# Designing a minibinder against a NusG-like protein

The target was a NusG-like N-terminal domain-containing protein from Pseudomonadota.

Target sequence: MANPEITQELPWFVVQLRPHGLKRALDHLQRQNFPTFAPMYEKMIVRSGTSRQTHAPLFPGYLFVSFEHEKARWTSINSTRGVSRIISPTPLPKQLIGGIMARCDESGLLAPPATLAVGDEIRVISGPFAEIITTIETLPDQARIGVLIDLMGRKVRTSLPRDQIEKL

Starting binder: MSKALDVQFERYSTFYQIYASGAASSKSWKKMAKKNLKKLKKEYEKELKKKPSKEVKEALEVIEEQLKELD

Predicted structure:
Amino acid sequence: MANPEITQELPWFVVQLRPHGLKRALDHLQRQNFPTFAPMYEKMIVRSGTSRQTHAPLFPGYLFVSFEHEKARWTSINSTRGVSRIISPTPLPKQLIGGIMARCDESGLLAPPATLAVGDEIRVISGPFAEIITTIETLPDQARIGVLIDLMGRKVRTSLPRDQIEKL
Amino acid sequence: MSKALDVQFERYSTFYQIYASGAASSKSWKKMAKKNLKKLKKEYEKELKKKPSKEVKEALEVIEEQLKELD
């Protein structure tokens, strides 16, 4: 049974990008048939009361490229548009890169570590709003949730750290 | 120790692990790894103050050791 990652038996290296170079580097490295991996995470932004989903790089300014360590490959990668340089001749440990990949979908998007979603009911377990039960309105990032708290008959939008809540 | 704090530990310590492996030995990666570990240290110090535990103390010791190795 073929593993879809068979082409990734070759070692992986860390590549530094030029400013704003991620898309260009991915396009040009992929045209050269280099396997690439640019892990991302989902970040929710609340602006003017509207929640919006965005993707952010897990390692800003870098990506991972798989190739056989030889001069011709090294030179090709370092001359690629959007690429600044391979930053070390030492490859990533196999378990380390494999662990990051296993947590990502096929597009490189990291699965949220908790299964919190907009609409989930939660209880606040510490802080000034302790014991209040409310619903997740937004997920601005991996560390915080956006909720509406009922205070004196008014609904107040606020954000809480994830460690101050528990899912019901 | 909260699950969210455990995830932050894994995420931020990955910068250090990549550096320590030699796969990213540049000054810019080292600076990013150090910055992330300092942020993590602050979060664990807050957790220790709020709810002291052996697990939080041990995690903080690991973070401090990793920061020393980046000096």

All structures and binding outcomes here were computed, and only experiments could confirm them.

## The first helix and the target's R103 and L58

The first variant changed the binder from E to L at position 10, R to K at position 11 and S to I at position 25. E10 had formed a salt bridge with target R103, R11 had rested against target Y41 and L58, and S25 had grazed target S88. The variant was level with the start by the score, so the start remained the incumbent. In a shifted pose, L10 and K11 had no stable partners and I25 only brushed the target. The contacts did not explain why these losses cost so little.

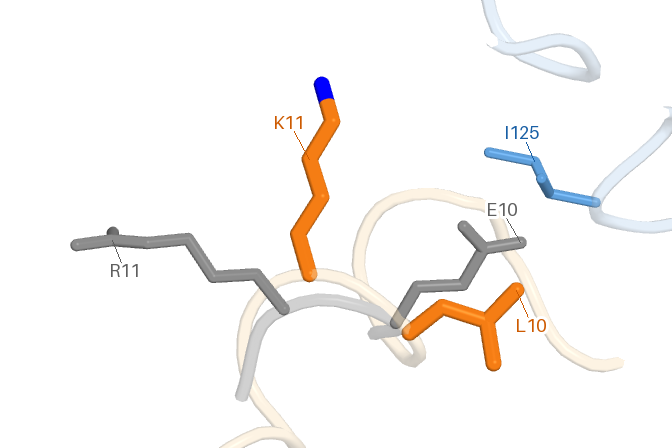
E to L at position 10 and R to K at position 11, with target I125; old side chains are gray, new ones orange and target residues blue. Here and below, any dashes link polar atoms that lie close in one sampled model; the description keeps to bonds found in a majority of the models.

Next, E to I at position 10 replaced the salt-bridging glutamate alone. This was predicted to be helpful, and the variant became the incumbent. I10 lay against target R103, and the binder shifted, losing contacts from I18 to target L96 and from A24 to target V14. Arginine has a hydrocarbon stem beneath its charge, which isoleucine may have fitted well.

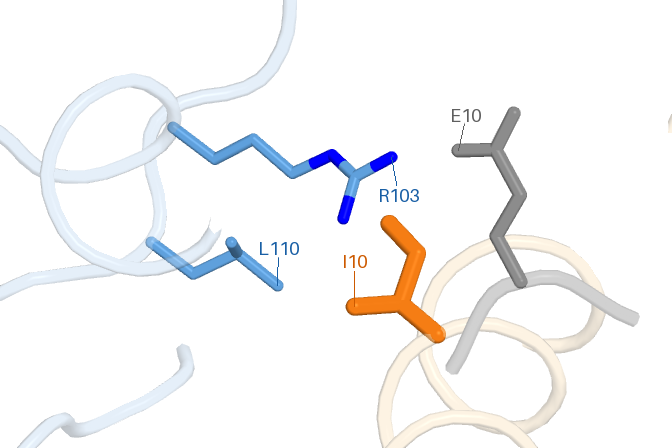
E to I at position 10, with target R103 and L110.

R to F at position 11 replaced an arginine that touched target L58 and P60 and hydrogen-bonded to the L58 backbone. The modelled interface deteriorated sharply, and the binder could not be placed reliably. A phenyl ring cannot donate that hydrogen bond, which probably contributed.

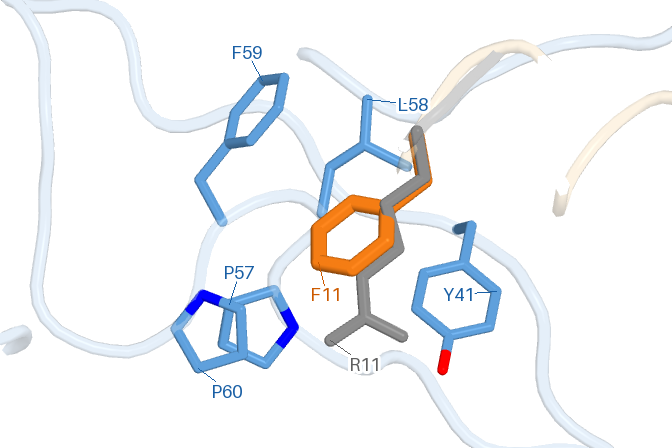
R to F at position 11, with target Y41, L58 and P60.

Another variant combined R to L at position 11, I to A at position 18 and V to L at position 56. R11 had bonded to target L58, I18 had met target F64 and L92, and V56 had no lasting contact. A much weaker binder was expected. It docked differently, with L11 against target F59, F64 and L96, while A18 and L56 were unengaged. Losing a polar anchor and a hydrophobic contact together may have undone the earlier fit.

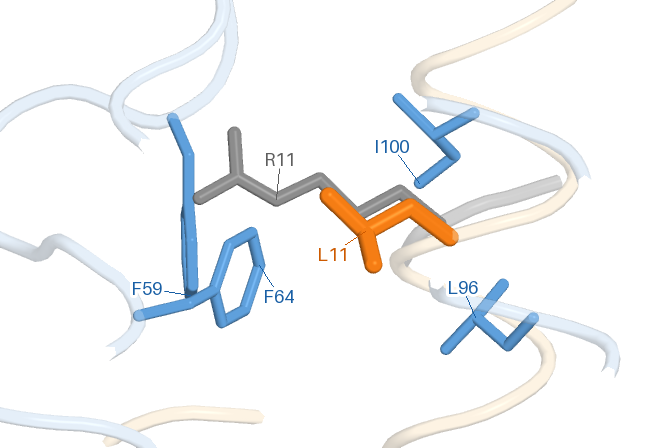
R to L at position 11, with target F59, F64 and L96.

I to Y at position 10 came with Q to Y at position 17 and G to L at position 22. The old residues had contacted target R103, L96 and S88 respectively, the glycine through a backbone hydrogen bond. By the score, this variant was far inferior. In a different pose, Y10 met target L96, G99 and R103, Y17 bonded to the target backbone at T90 and P91, and L22 touched target I87. The added bulk may have prevented the previous arrangement.

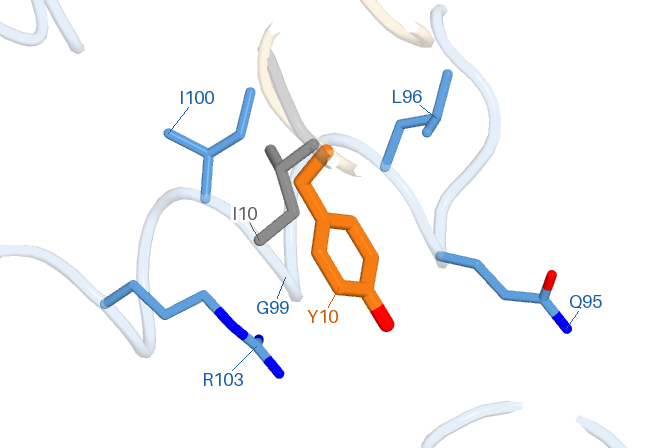
I to Y at position 10, with target L96, G99 and R103.

## The loop and second helix

W to Y at position 29 altered a second-helix residue lying against target V14, Y62 and I87. The substitution was predicted to be harmless, but was not kept. Y29 retained target Y62 and I87, and a shift brought binder R11 against target Y41. The smaller ring apparently sufficed.

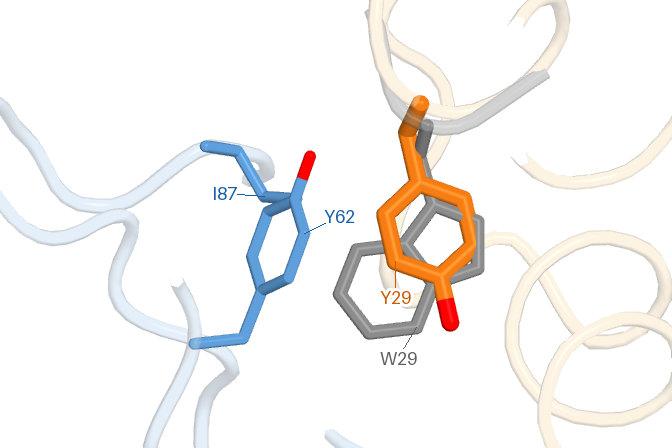
W to Y at position 29, with target Y62 and I87.

V to M at position 7, I to Q at position 10 and A to E at position 23 followed. V7 had touched target Y41 and L110, I10 target R103, and A23 target L92. The combination was predicted to be very harmful, and no dependable binding arrangement emerged. Polar groups may have suited these packing sites poorly, though no single substitution could be blamed.

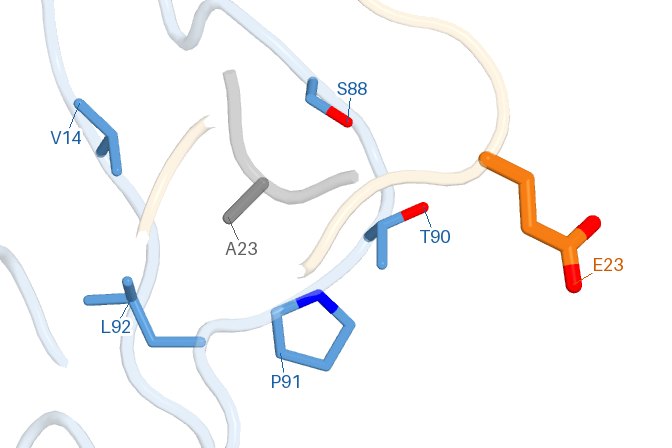
A to E at position 23, with target T90, P91 and L92.

The next substitutions were F to I at position 15, A to L at position 23 and A to M at position 24, whose partners had been target F59, L92 and I87 respectively. The variant was expected to be a far weaker binder, and its placement was uncertain. Crowding at the loop or loss of the aromatic ring could have been responsible.

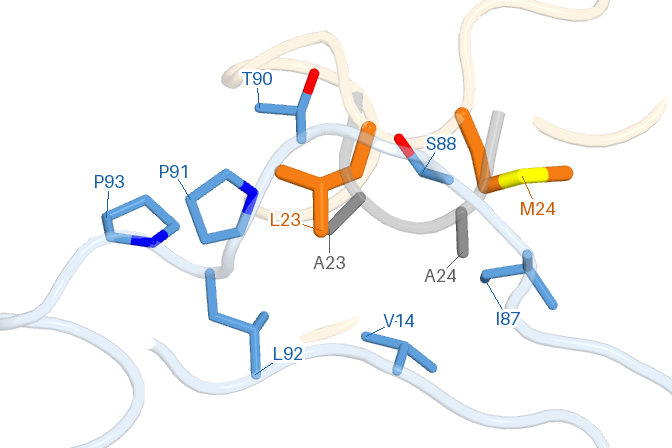
A to L at position 23 and A to M at position 24, with target I87 and L92.

## The binder's N-terminus and the central hydrophobic patch

K to Y at position 3 was joined by I to F at position 18 and W to Y at position 29. K3 had lacked a stable partner, I18 had touched target F64 and L92, and W29 target V14, Y62 and I87. The modelled interface improved, making this the incumbent.

Y3 lay across target Y41, E42 and L110 through P113, hydrogen-bonding to the E42 and L110 backbones. F18 reached target V14, Y62, F64 and L92, while Y29 only grazed Y62. As the pose shifted, binder D6 gained a salt bridge with target R103, and R11 bonded to the backbone of target P57. The extension of the interface by Y3 was a plausible contributor, but was not isolated.

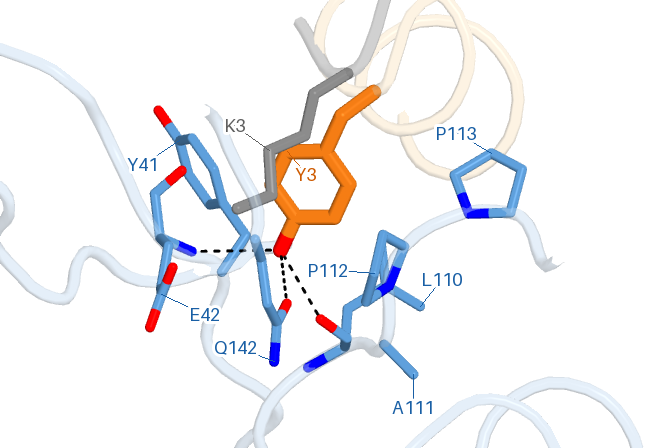
K to Y at position 3, with target Y41, E42 and L110 through P113.

D to K at position 6 then accompanied two reversions, F to I at position 18 and Y to W at position 29. D6 had engaged target R103 and P113, F18 the hydrophobic patch around target V14, and Y29 just the edge of target Y62. Superior by the score, this variant became the incumbent. K6 had no steady partner, I18 touched target V14 and L92, and W29 met target Y62 and I87. Y3 lost its contacts with target E42 and L110. Restored tryptophan packing may have helped, but the contacts did not clearly explain the gain.

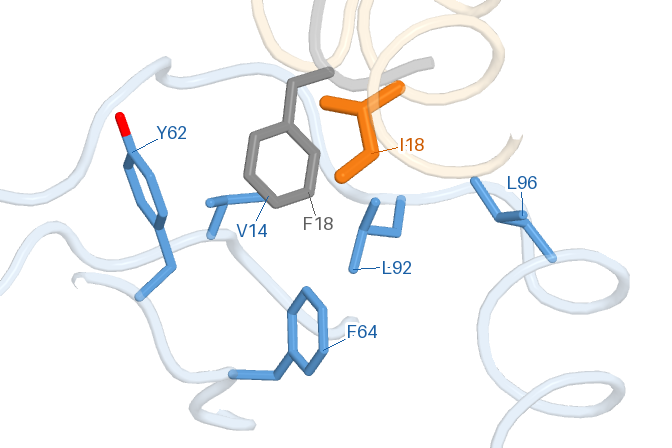
F to I at position 18, with target V14, Y62, F64 and L92.

M to F at position 1, Y to G at position 3 and I to V at position 10 came together. M1 had been unengaged, Y3 had bonded to the backbone of target A111 and rested on P112 and P113, and I10 had touched target R103 and L110. The modelled interface deteriorated greatly. In a shifted pose, neither F1 nor G3 held the target, and V10 kept only R103. Removing the tyrosine probably mattered, and glycine also tends to destabilize helices.

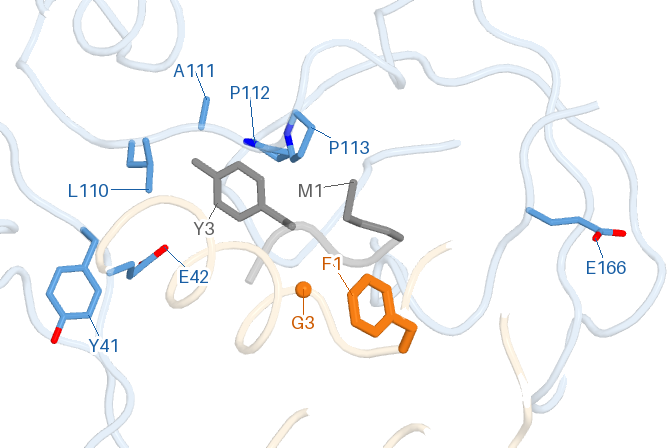
M to F at position 1 and Y to G at position 3, with target A111, P112 and P113.

## Around the target's L92 and P93

A to E at position 23, this time alone, replaced the methyl group resting on target L92. It was predicted to be strongly harmful. E23 merely brushed target T90, although binder T14 gained target L96. The site seemed to favor a small nonpolar residue over a longer, charged one.

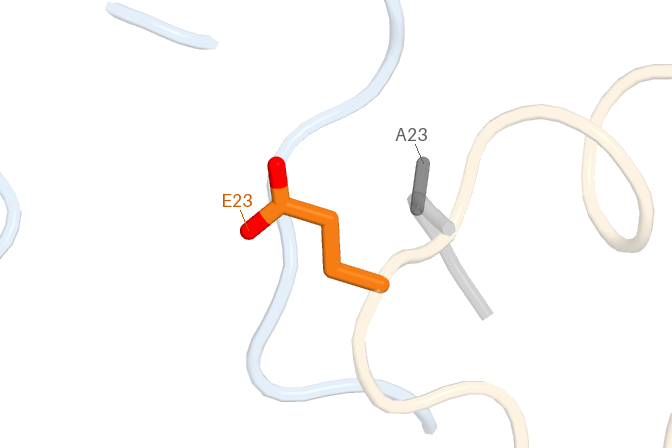
A to E at position 23, with no target residue near enough to draw.

I to M at position 10, S to N at position 21 and A to K at position 23 were tried jointly. I10 had met target R103 and L110, S21 target P93, and A23 target L92. The result was much inferior by the score. M10 and N21 kept those partners, and N21 added a hydrogen bond to the backbone of target P91, but K23 made no lasting contact. Losing the alanine was again the likeliest cause.

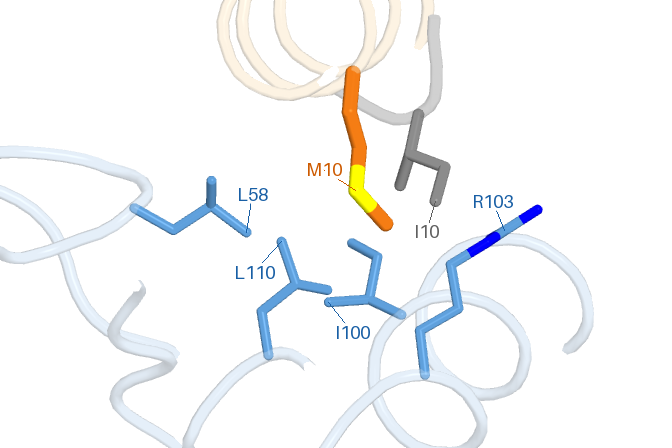
I to M at position 10, with target R103 and L110.

## Aromatic contacts along the helices

Y to F at position 3 removed the hydroxyl from the residue that bonded to target A111 and lay on P112 and P113. Predicted binding was essentially unchanged, and the incumbent stayed. F3 lacked the hydrogen bond but contacted target Y41, L110, P112 and P113, suggesting that ring packing could make up for it.

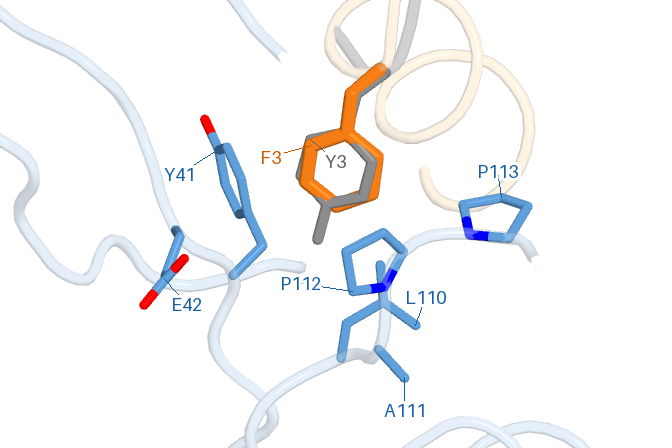
Y to F at position 3, with target Y41, L110, P112 and P113.

V to F at position 7 was combined with W to L at position 29 and K to V at position 50. V7 had touched target Y41, W29 target Y62 and I87, and K50 nothing consistently. This was expected to be a much weaker binder. F7 met target L110 instead, L29 kept the tryptophan's partners, and V50 remained unengaged. Binder F15 lost target Y62 and I18 lost target V14 while other contacts formed, so the central patch may have repacked less well.

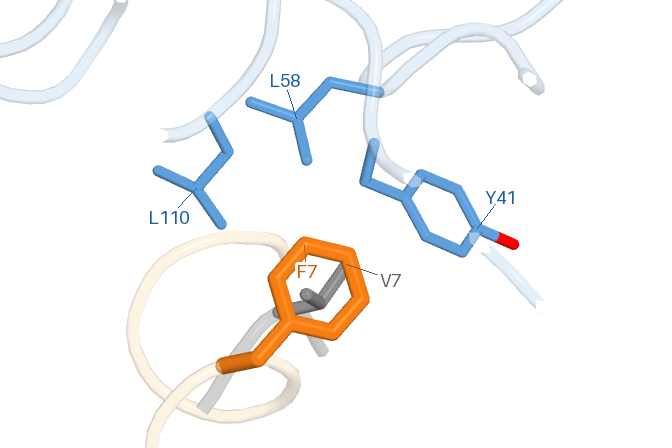
V to F at position 7, with target Y41, L58 and L110.

V to F at position 7 recurred with R to A at position 11 and A to L at position 23. V7 had contacted target Y41, R11 target L58 through P60, and A23 target L92. The set was predicted to be very harmful, leaving no trustworthy pose. Both the missing arginine and the bulkier residues could have contributed.

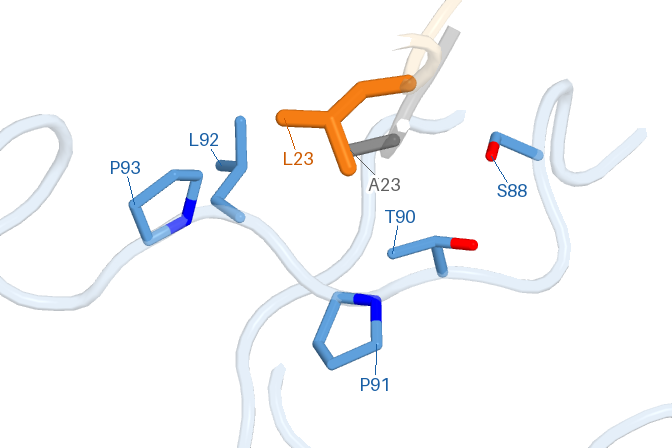
A to L at position 23, with target P91, L92 and P93.

Another variant carried F to P at position 15, W to A at position 29 and K to N at position 51. F15 had lain against target F59 and Y62, W29 against target Y62 and I87, and K51 had no regular partner. The modelled interface deteriorated severely. None of the new residues held the target, and binder R11 lost its backbone hydrogen bond to target L58. Two aromatic surfaces were gone, and proline probably distorted the first helix.

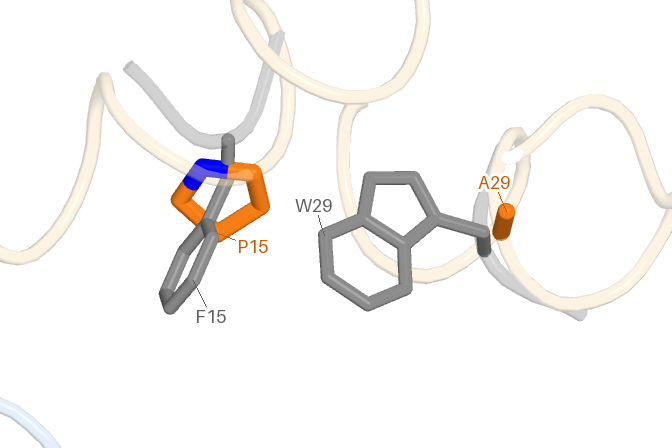
F to P at position 15 and W to A at position 29, with no target residue close enough to show.

Y to Q at position 3 was tested with T to I at position 14 and W to Y at position 29. Y3 had engaged target A111 through P113, T14 target F59, and W29 target Y62 and I87. By the score, the variant was far inferior. The pose shifted and Q3 only skimmed target P113, whereas I14 added target I100 and Y29 kept both partners. Since Y29 had been tolerated earlier, losing the ring at position 3 was a likelier cause, although I14 could not be excluded.

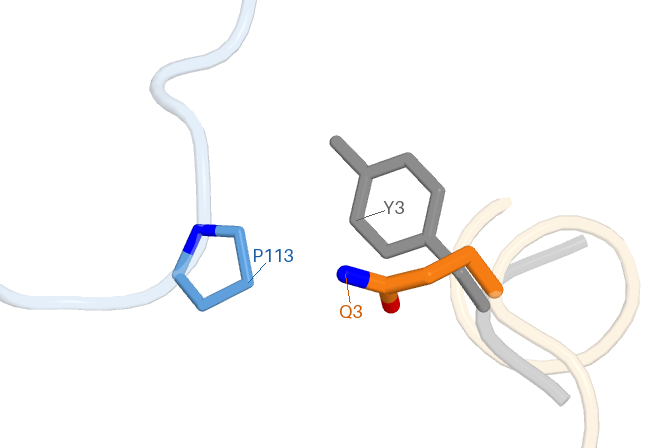
Y to Q at position 3, with target P113.

## The whole interface

The best design carried K to Y at position 3, D to K at position 6 and E to I at position 10. It was far superior to the start by the score, with a confidently predicted interface.

Final binder: MSYALKVQFIRYSTFYQIYASGAASSKSWKKMAKKNLKKLKKEYEKELKKKPSKEVKEALEVIEEQLKELD

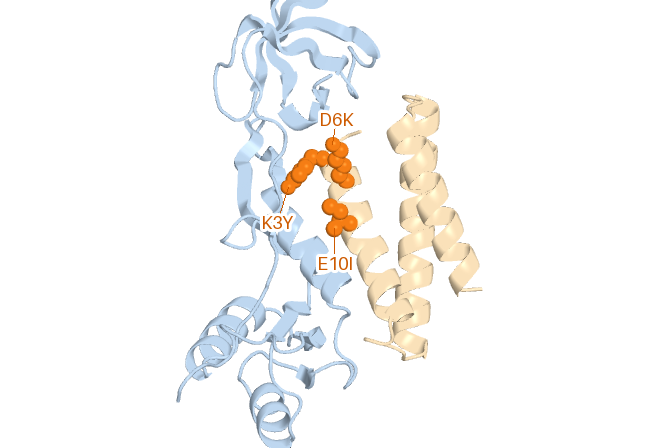
The final complex, with the target pale blue, the binder pale orange and side chains differing from the start as orange spheres.

The predictions favored an aromatic ring, tyrosine or phenylalanine, at binder position 3 against target P112 and P113. They preferred isoleucine at position 10 beside target R103 and L110, where a salt bridge was dispensable, and arginine at position 11, bonded to the backbone of target L58. Binder F15 and I18 supplied hydrophobic cover for target V14, F59, Y62 and L92, though neither was tested alone. Alanine suited position 23 against target L92, and tryptophan or tyrosine suited position 29 near target Y62 and I87.

The clearest things to avoid were phenylalanine at position 11 and glutamate at position 23, each predicted to be very harmful alone. Combined substitutions argued less directly against enlarging residues 7 or 23, putting proline in the first helix, or removing the rings at positions 3, 15 and 29.